# A nanobody against a bacterial DUF5069 protein

Let's begin with a tryptophan. It sat on a helix of our target, a bacterial DUF5069 domain-containing protein, and the starting nanobody gathered framework and loop side chains around it. Every structure and every change in binding here came from computation, not experiment.

The target: MDLRTSRPRSPYATVGGIRFLPRTIDKMRAHLSGTAGDYVAHTGASRTIFRLFGISSGTFEEIVKANQTDEEILVALMGVKKLTPAEIDRFSNGLFMRVACWWLRNDCDPS

The starting nanobody: QVQLQESGGGLVQAGGSLRLSCAASGNIDSIAGMGWYRQAPGKERELVASIFDPGSTNYADSVKGRFTISRDNAKNTVYLQMNSLKPEDTAVYYCAALSDEFYYDYYEDENELFYWGQGTQVTVSS

Predicted complex (target, then binder):
């Protein structure tokens, strides 16, 4: 992923029902490839995913590095902390995420 | 605790420019994104511009093409460059920091998700 010339996935997108996770993965993949441009993968809004799973940004980086697909990444994350459907819903559909997604709504891959 | 210090407001004639600054201090690692809201007398507070990463900006339709939000991460400071100002831009402008400390709470009011500056008055005369 080259975020110097493209945008990450929508903040509204989900993997396993977890909103923002696809965008967070895109930023970390671009960081690992040296192509993140102005996007920051280890801090800022990405921290909400790290806090959800109770991991550091470095642990998230290693998980993304070791896995090829979003689904494999999710399995690895769930291996660190298993989230219930209620926890996923609270995170993905809570007021914080609605505000964050609204603030970011136009900064995404149009696809 | 995050502290936000605004500056740069004032009186300006229509067509003129102002630049607002907002410096963040304290627990700045908790900040997911920053933005500017404004509130004119008798009106609701409205989002003007937001920024997450330096390239991740959004604007209210009423200010697109005239206002630019930017961020200096080294100084933990966000700027709002306001050009081609109109009398209808007259308002108190508030810096807001969206904090990840609140990401798991069930709030009914989005204002509870932010740390707020004290506000700076912008007055645009015709």
């Amino acid at each position: 992923m080259d975020l110097r010339t493209s945008r990450p996935r929508s903040p509204y997108a989900t993997v396993g029902g977890i909103r923002f996770l696809p965008r967070t993965i895109d930023k970390m993949r671009a960081h690992l490839s040296g192509t993140a441009g102005d996007y920051v993968a280890h801090t800022g809004a990405s921290r909400t995913i790290f806090r959800l799973f109770g991991i550091s940004s470095g642990t998230f980086e290693e998980i993304v590095k070791a896995n090829q697909t979003d689904e494999e990444i999710l399995v690895a994350l769930m291996g660190v902390k298993k989230l219930t459907p209620a926890e996923i819903d609270r995170f993905s559909n809570g007021l914080f995420m609605r505000v964050a997604c609204w603030w970011l709504r136009n900064d995404c891959d149009p696809s | 605790q995050v502290q936000l210090q605004e500056s740069g407001g004032g009186l300006v004639q229509a067509g003129g420019s102002l630049r607002l600054s907002c410096a963040a201090s304290g627990n700045i690692d908790s900040i997911a994104g920053m933005g500017w809201y404004r509130q004119a007398p008798g009106k609701e507070r409205e989002l003007v511009a937001s920024i997450f990463d330096p390239g991740s900006t959004n604007y209210a339709d009423s200010v697109k093409g005239r206002f630019t939000i930017s961020r200096d991460n080294a100084k933990n400071t966000v700027y709002l460059q306001m050009n081609s100002l109109k009398p209808e831009d007259t308002a108190v402008y508030y810096c807001a920091a969206l904090s990840d400390e609140f990401y798991y709470d069930y709030y009914e009011d989005e204002n509870e998700l932010f740390y707020w500056g004290q506000g700076t008055q912008v007055t645009v005369s015709s």

Numbering runs sequentially along each chain, without an antibody scheme. That tryptophan was the target's Trp103. Beside it lay the target's nonpolar Leu95, Phe96 and Val99, with Arg47 and Arg51 further along the site. Every swap was made on the binder.

## G35V and E110A

With G35V and E110A, predicted affinity fell below the starting design's. In CDR1, Val35 pressed against the target's Trp103, which glycine had only grazed, while the binder's Ser50 lost its hydrogen bond to that tryptophan's backbone. In CDR3, Ala110 gave up most of glutamate's contact with the target's Leu95 and Val99. Either change could have been costly.

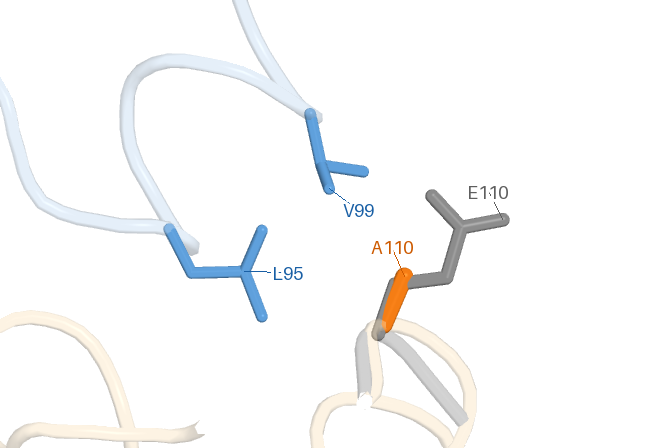
E110A beside Leu95 and Val99, with the old side chain gray, the new one orange and target residues blue. Only one of the repeated predictions is pictured each time, with dashes for its possible hydrogen bonds; only those that persist from model to model count as bonds in the text.

## S50A and L98Y

S50A with L98Y was predicted to be strongly detrimental to binding. CDR2's Ala50 still touched the target's Trp103 but had no hydroxyl to bond with its backbone. CDR3's Tyr98 kept leucine's nonpolar contacts and added a hydrogen bond to the target's Phe96 backbone. Neighboring contacts slipped, perhaps because the larger ring needed room.

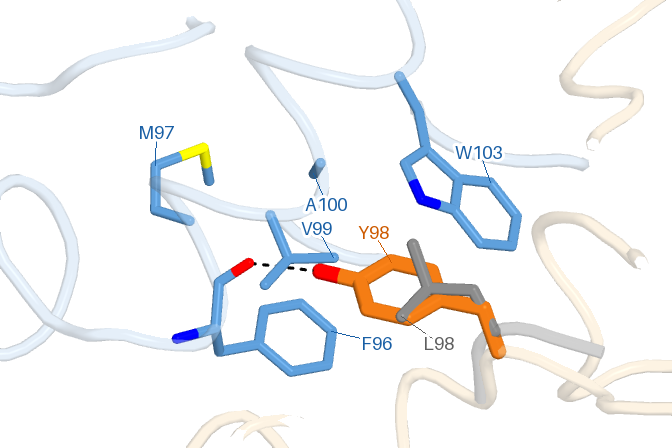
L98Y among the target's Phe96, Val99, Ala100 and Trp103.

## Y104R, E108S and L113M

In silico, affinity declined with Y104R, E108S and L113M, all in CDR3. Tyr104 had rested on the target's Arg90, whereas Arg104 lay near its Lys81, a potentially repulsive pairing. Ser108 lost a faint contact, and Met113 no longer reached the target's Val99.

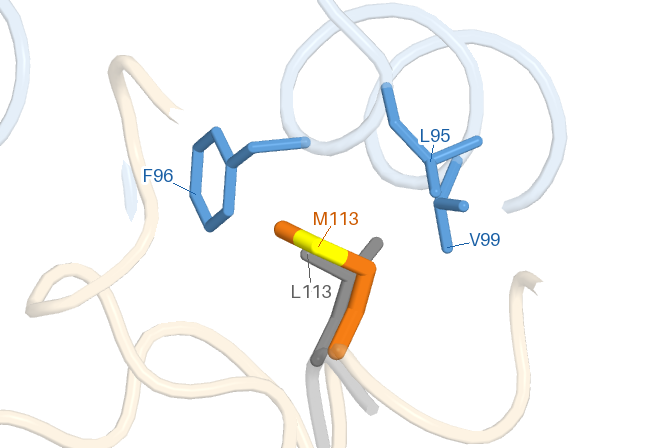
L113M beside the target's Leu95, Phe96 and Val99.

## I28T and L113P

The predicted effect of I28T and L113P was an improvement, making this the best design so far. CDR1's position 28 had no stable target contact before or after. Pro113 preserved leucine's contacts with the target's Leu95, Phe96 and Val99, and the binder's Ala32 gained Phe96. Proline may have stiffened CDR3, though the pair was never separated.

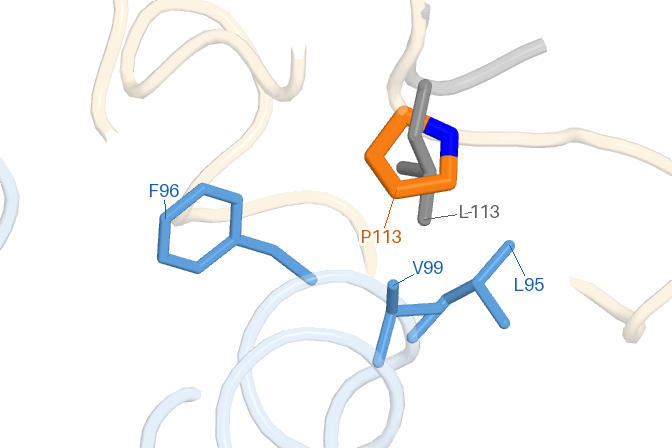
L113P against the target's Leu95, Phe96 and Val99.

## D53T, P54L and N58L

D53T, P54L and N58L put predicted affinity far below the best design so far. These CDR2 positions had touched the target's Tyr39 and Asp38 and hydrogen-bonded to its Trp103 and Asn106. No reliable pose emerged, so we cannot say what replaced those contacts.

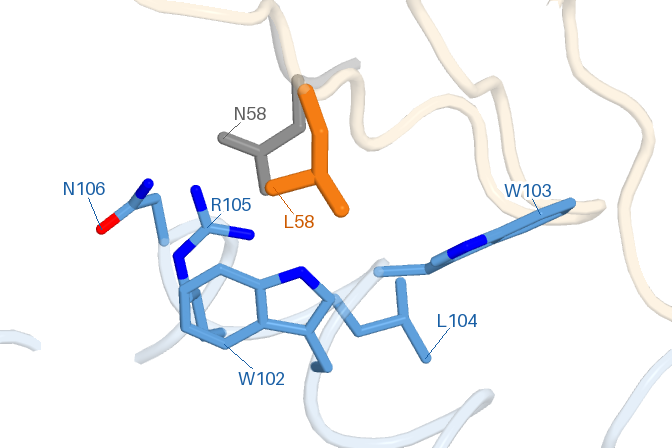
N58L, laid onto the earlier design's pose, near the target's Trp103 and Asn106.

## N58G and F114L

N58G with F114L was computed to be beneficial, and both were carried forward. Gly58 surrendered asparagine's hydrogen bonds, while CDR3's Leu114 covered the target's Val99 and Trp103 as phenylalanine had. The binder's Gly55 gained a backbone-to-backbone hydrogen bond with the target's Asp38, suggesting that CDR2 had settled differently.

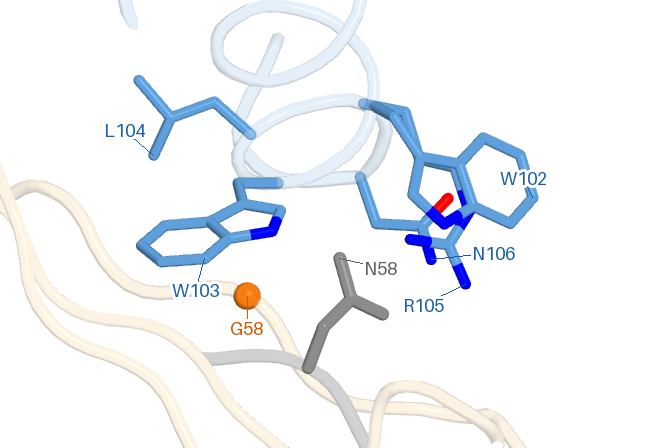
N58G near the target's Trp103 and Asn106.

## F52E and G55D

Modelled affinity dropped for F52E and G55D. CDR2's Phe52 had nestled among the target's Ala45, Ala100, Trp103 and Leu104, an unwelcoming place for a charge. The binder adopted another pose, with Glu52 against the target's Arg98, Val99 and Trp102. Asp55 retained neither of glycine's backbone bonds to the target's Asp38 and Tyr39.

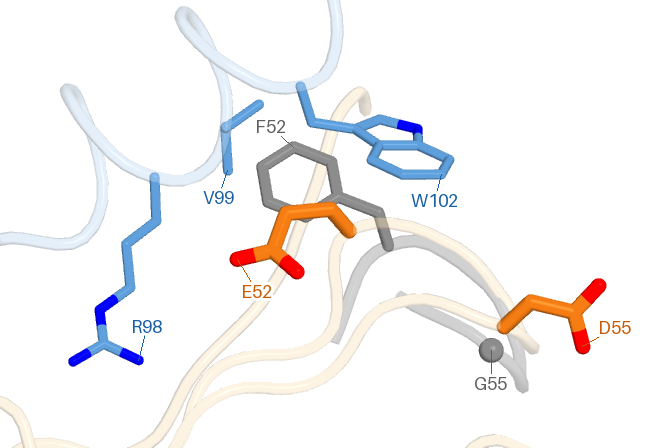
F52E and G55D, with the old binder laid onto the new pose, near the target's Arg98, Val99 and Trp102.

## S56T and E108L

The computed effect of S56T and E108L was a reduction in binding. CDR2's Thr56 skimmed the target much as serine had, but neighboring Gly55 lost its bond to the target's Tyr39. Uncharged Leu108 could not keep glutamate's salt bridge with the target's Arg98. Both losses plausibly mattered.

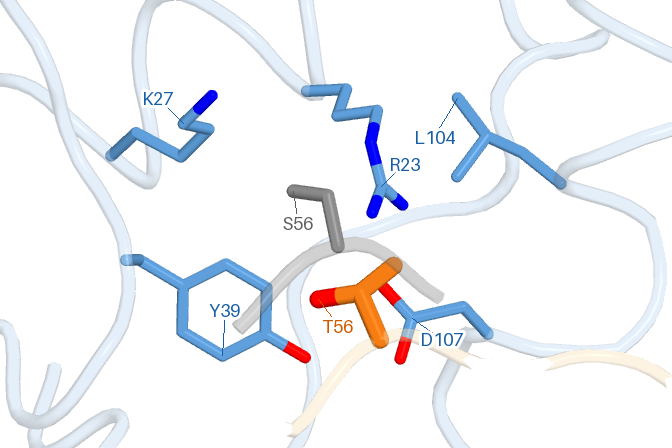
S56T near the target's Arg23, Lys27, Tyr39, Leu104 and Asp107.

## S30K, D53N and G55T

With S30K, D53N and G55T, predicted affinity decreased sharply. CDR1's Lys30 brought a positive charge near the target's Arg51. Neutral Asn53 lost aspartate's salt bridge to the target's Lys27, and Thr55 traded glycine's backbone bonds for simple contact with the target's Asp38. Each offered a possible explanation.

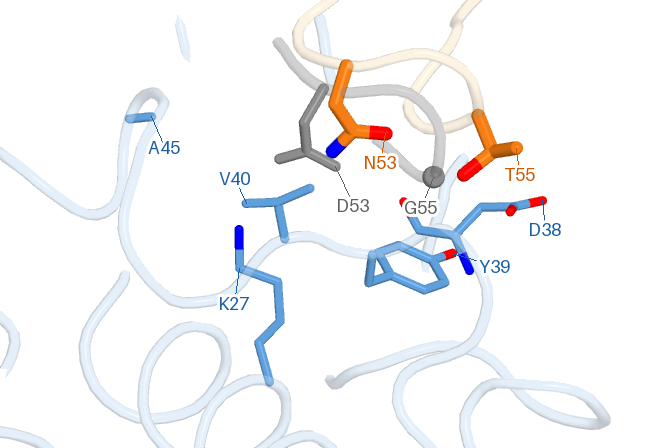
D53N and G55T near the target's Lys27, Asp38, Tyr39 and Val40.

## A32P, S50Q and P113L

A32P, S50Q and P113L were predicted to be highly detrimental. Pro32 added contact with the target's Gly44, Gln50 kept serine's bond to Trp103, and Leu113 touched the same residues as proline. The binder's Ala96 lost Trp103, but the contacts hardly explained so large a fall.

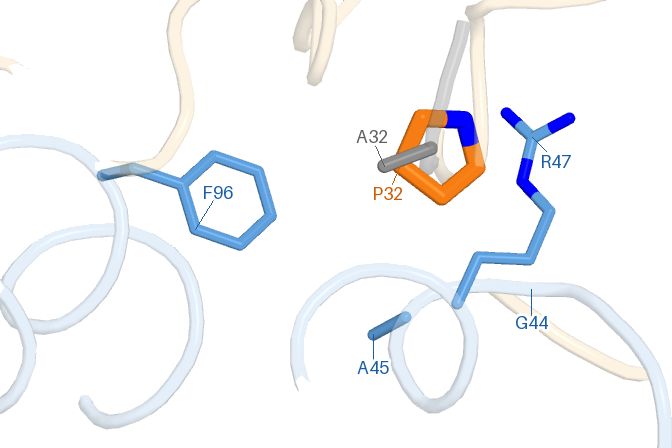
A32P near the target's Gly44, Ala45, Arg47 and Phe96.

## D29S, Y104E and N111D

In silico, D29S, Y104E and N111D improved affinity, giving a new best design so far. CDR1's Ser29 kept a backbone bond to the target's Arg47. Glu104 brushed the target's Arg51, where tyrosine had by now no lasting contact, and Asp111, like asparagine, grazed its Leu95. The binder's framework Leu47 gained the target's Trp102. A more acidic CDR3 may have suited this arginine-rich surface.

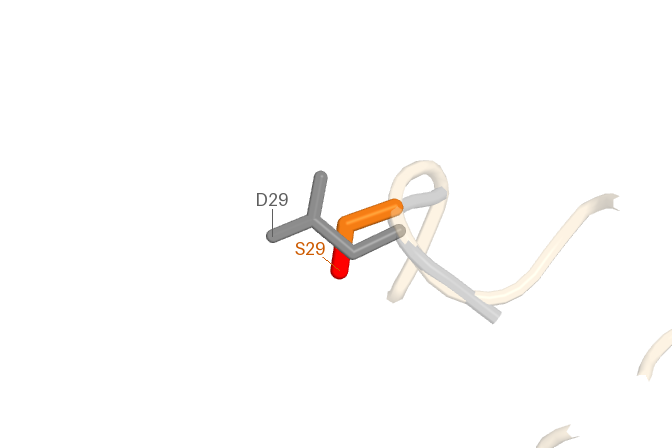
D29S, with no target residue close enough to be drawn.

## Y107R and D111V

The predicted effect of Y107R and D111V was about neutral, and neither was kept. CDR3's Arg107 still touched the target's Arg90 but lost tyrosine's contact with Glu87, while Val111 stayed peripheral. These edge positions seemed tolerant, so charge alone was no sure guide.

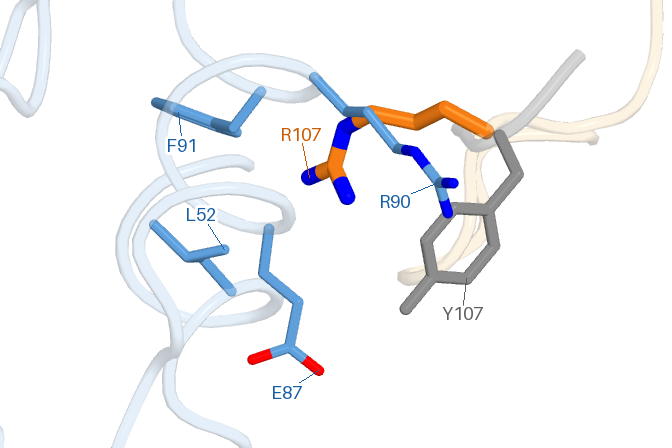
Y107R near the target's Leu52, Glu87, Arg90 and Phe91.

## S50Y and D111I

S50Y and D111I lowered predicted affinity. Tyr50 kept the bond to the target's Trp103 and reached its Leu104, but the binder's Tyr37 and Ala96 stopped packing against the tryptophan. Ile111 remained marginal, so crowding at position 50 seemed the likelier cause.

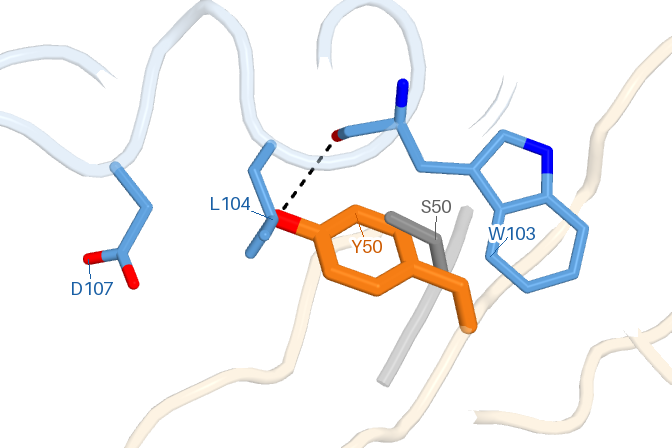
S50Y beside the target's Trp103, Leu104 and Asp107.

## G35F and S50L

G35F with S50L was computed to be severely detrimental, and the pose was too uncertain to read. Both original residues were small and bordered the target's Trp103. Larger replacements may have filled the space it needed, and leucine lacked serine's hydroxyl.

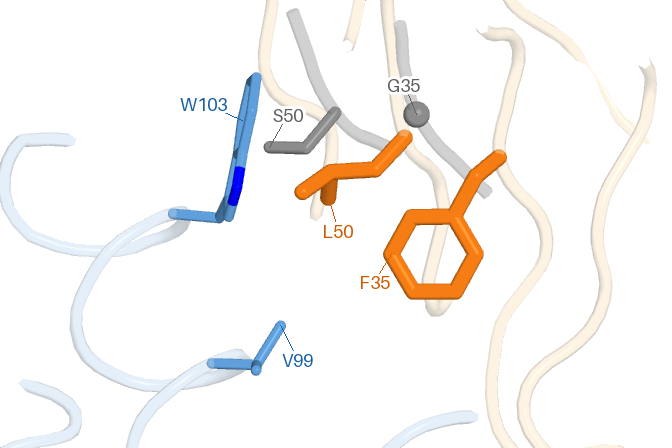
S50L and G35F near the target's Val99 and Trp103.

## D53I and Y103L

Modelled affinity declined steeply for D53I and Y103L. Asp53 had paired with the target's Lys27, and the binder's CDR3 Tyr103 had hydrogen-bonded to the target's Thr48 and Leu52 backbones. Neither nonpolar side chain could do those jobs. The pose changed, putting Ile53 on the target's Trp102 and Leu103 on its Phe96, Ala100 and Trp103.

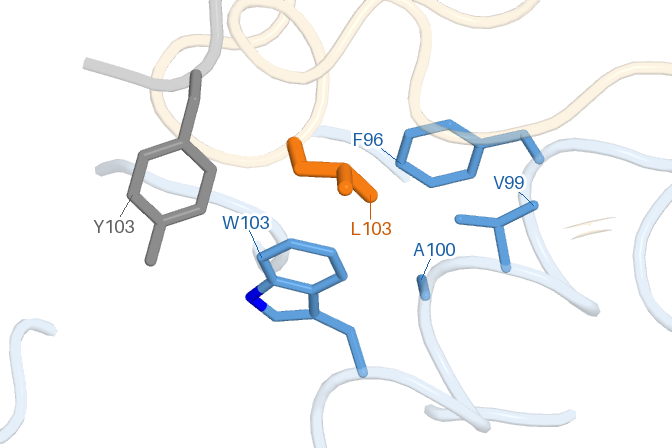
Y103L, with the old binder laid onto the new pose, near the target's Phe96, Val99, Ala100 and Trp103.

## G55P and L114F

The predicted effect of G55P and L114F was a large reduction in binding. Pro55, which has no backbone NH, touched the target's Asp38 and Tyr39 without glycine's hydrogen bonds. Phe114 kept the target's Val99 but lost Trp103.

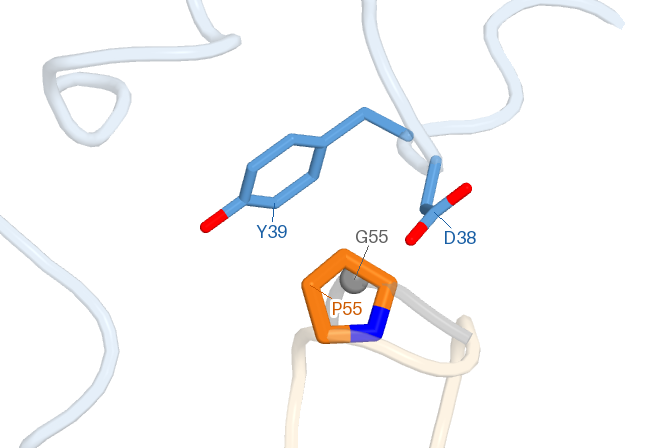
G55P beside the target's Asp38 and Tyr39.

## G55N and S56Y

G55N and S56Y decreased predicted affinity greatly and left no trustworthy pose. Gly55 had bonded to the target's Asp38 and Tyr39, with Ser56 lightly touching the surface alongside. This close approach may have had no room for larger side chains.

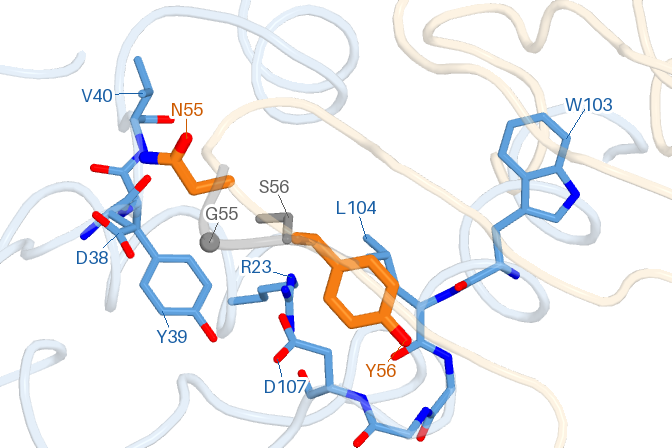
S56Y and G55N, laid onto the earlier design's pose, near the target's Arg23, Asp38, Tyr39 and Asp107.

## What this target wants

The best design overall carried I28T, D29S, N58G, Y104E, N111D, L113P and F114L. It had a confidently modelled interface and was predicted to bind far better than the start.

Its sequence: QVQLQESGGGLVQAGGSLRLSCAASGNTSSIAGMGWYRQAPGKERELVASIFDPGSTGYADSVKGRFTISRDNAKNTVYLQMNSLKPEDTAVYYCAALSDEFYEDYYEDEDEPLYWGQGTQVTVSS

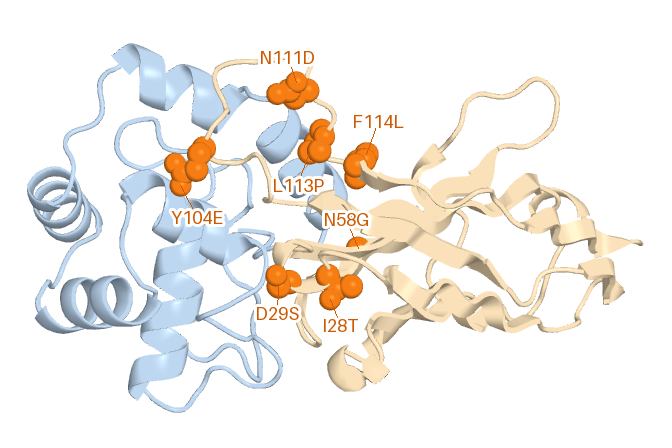
The whole final complex, with the target pale blue, the binder pale orange and side chains that differ from the start as orange spheres.

Since swaps always came in groups, single-position lessons remain inferences. The predictions favored enclosing the target's Trp103 with the binder's Tyr37, Leu47, Phe52, Ala96, Leu98 and Leu114, while keeping Gly35 small and Ser50 both small and able to hydrogen-bond. The binder's Ala32 and Pro113 extended that nonpolar cover over the target's Leu95 and Phe96.

Around this core, they favored the binder's acidic Asp53 facing the target's Lys27, its Asp100 facing Arg47 and Arg51, and its Tyr103 bonding to the Thr48 and Leu52 backbones. Glycine suited binder position 55, where every variant with a replacement fared worse. The predictions argued against bulk at binder positions 35, 50 and 55, a charge at 52, and positive side chains at 30 or 104, near the target's basic residues.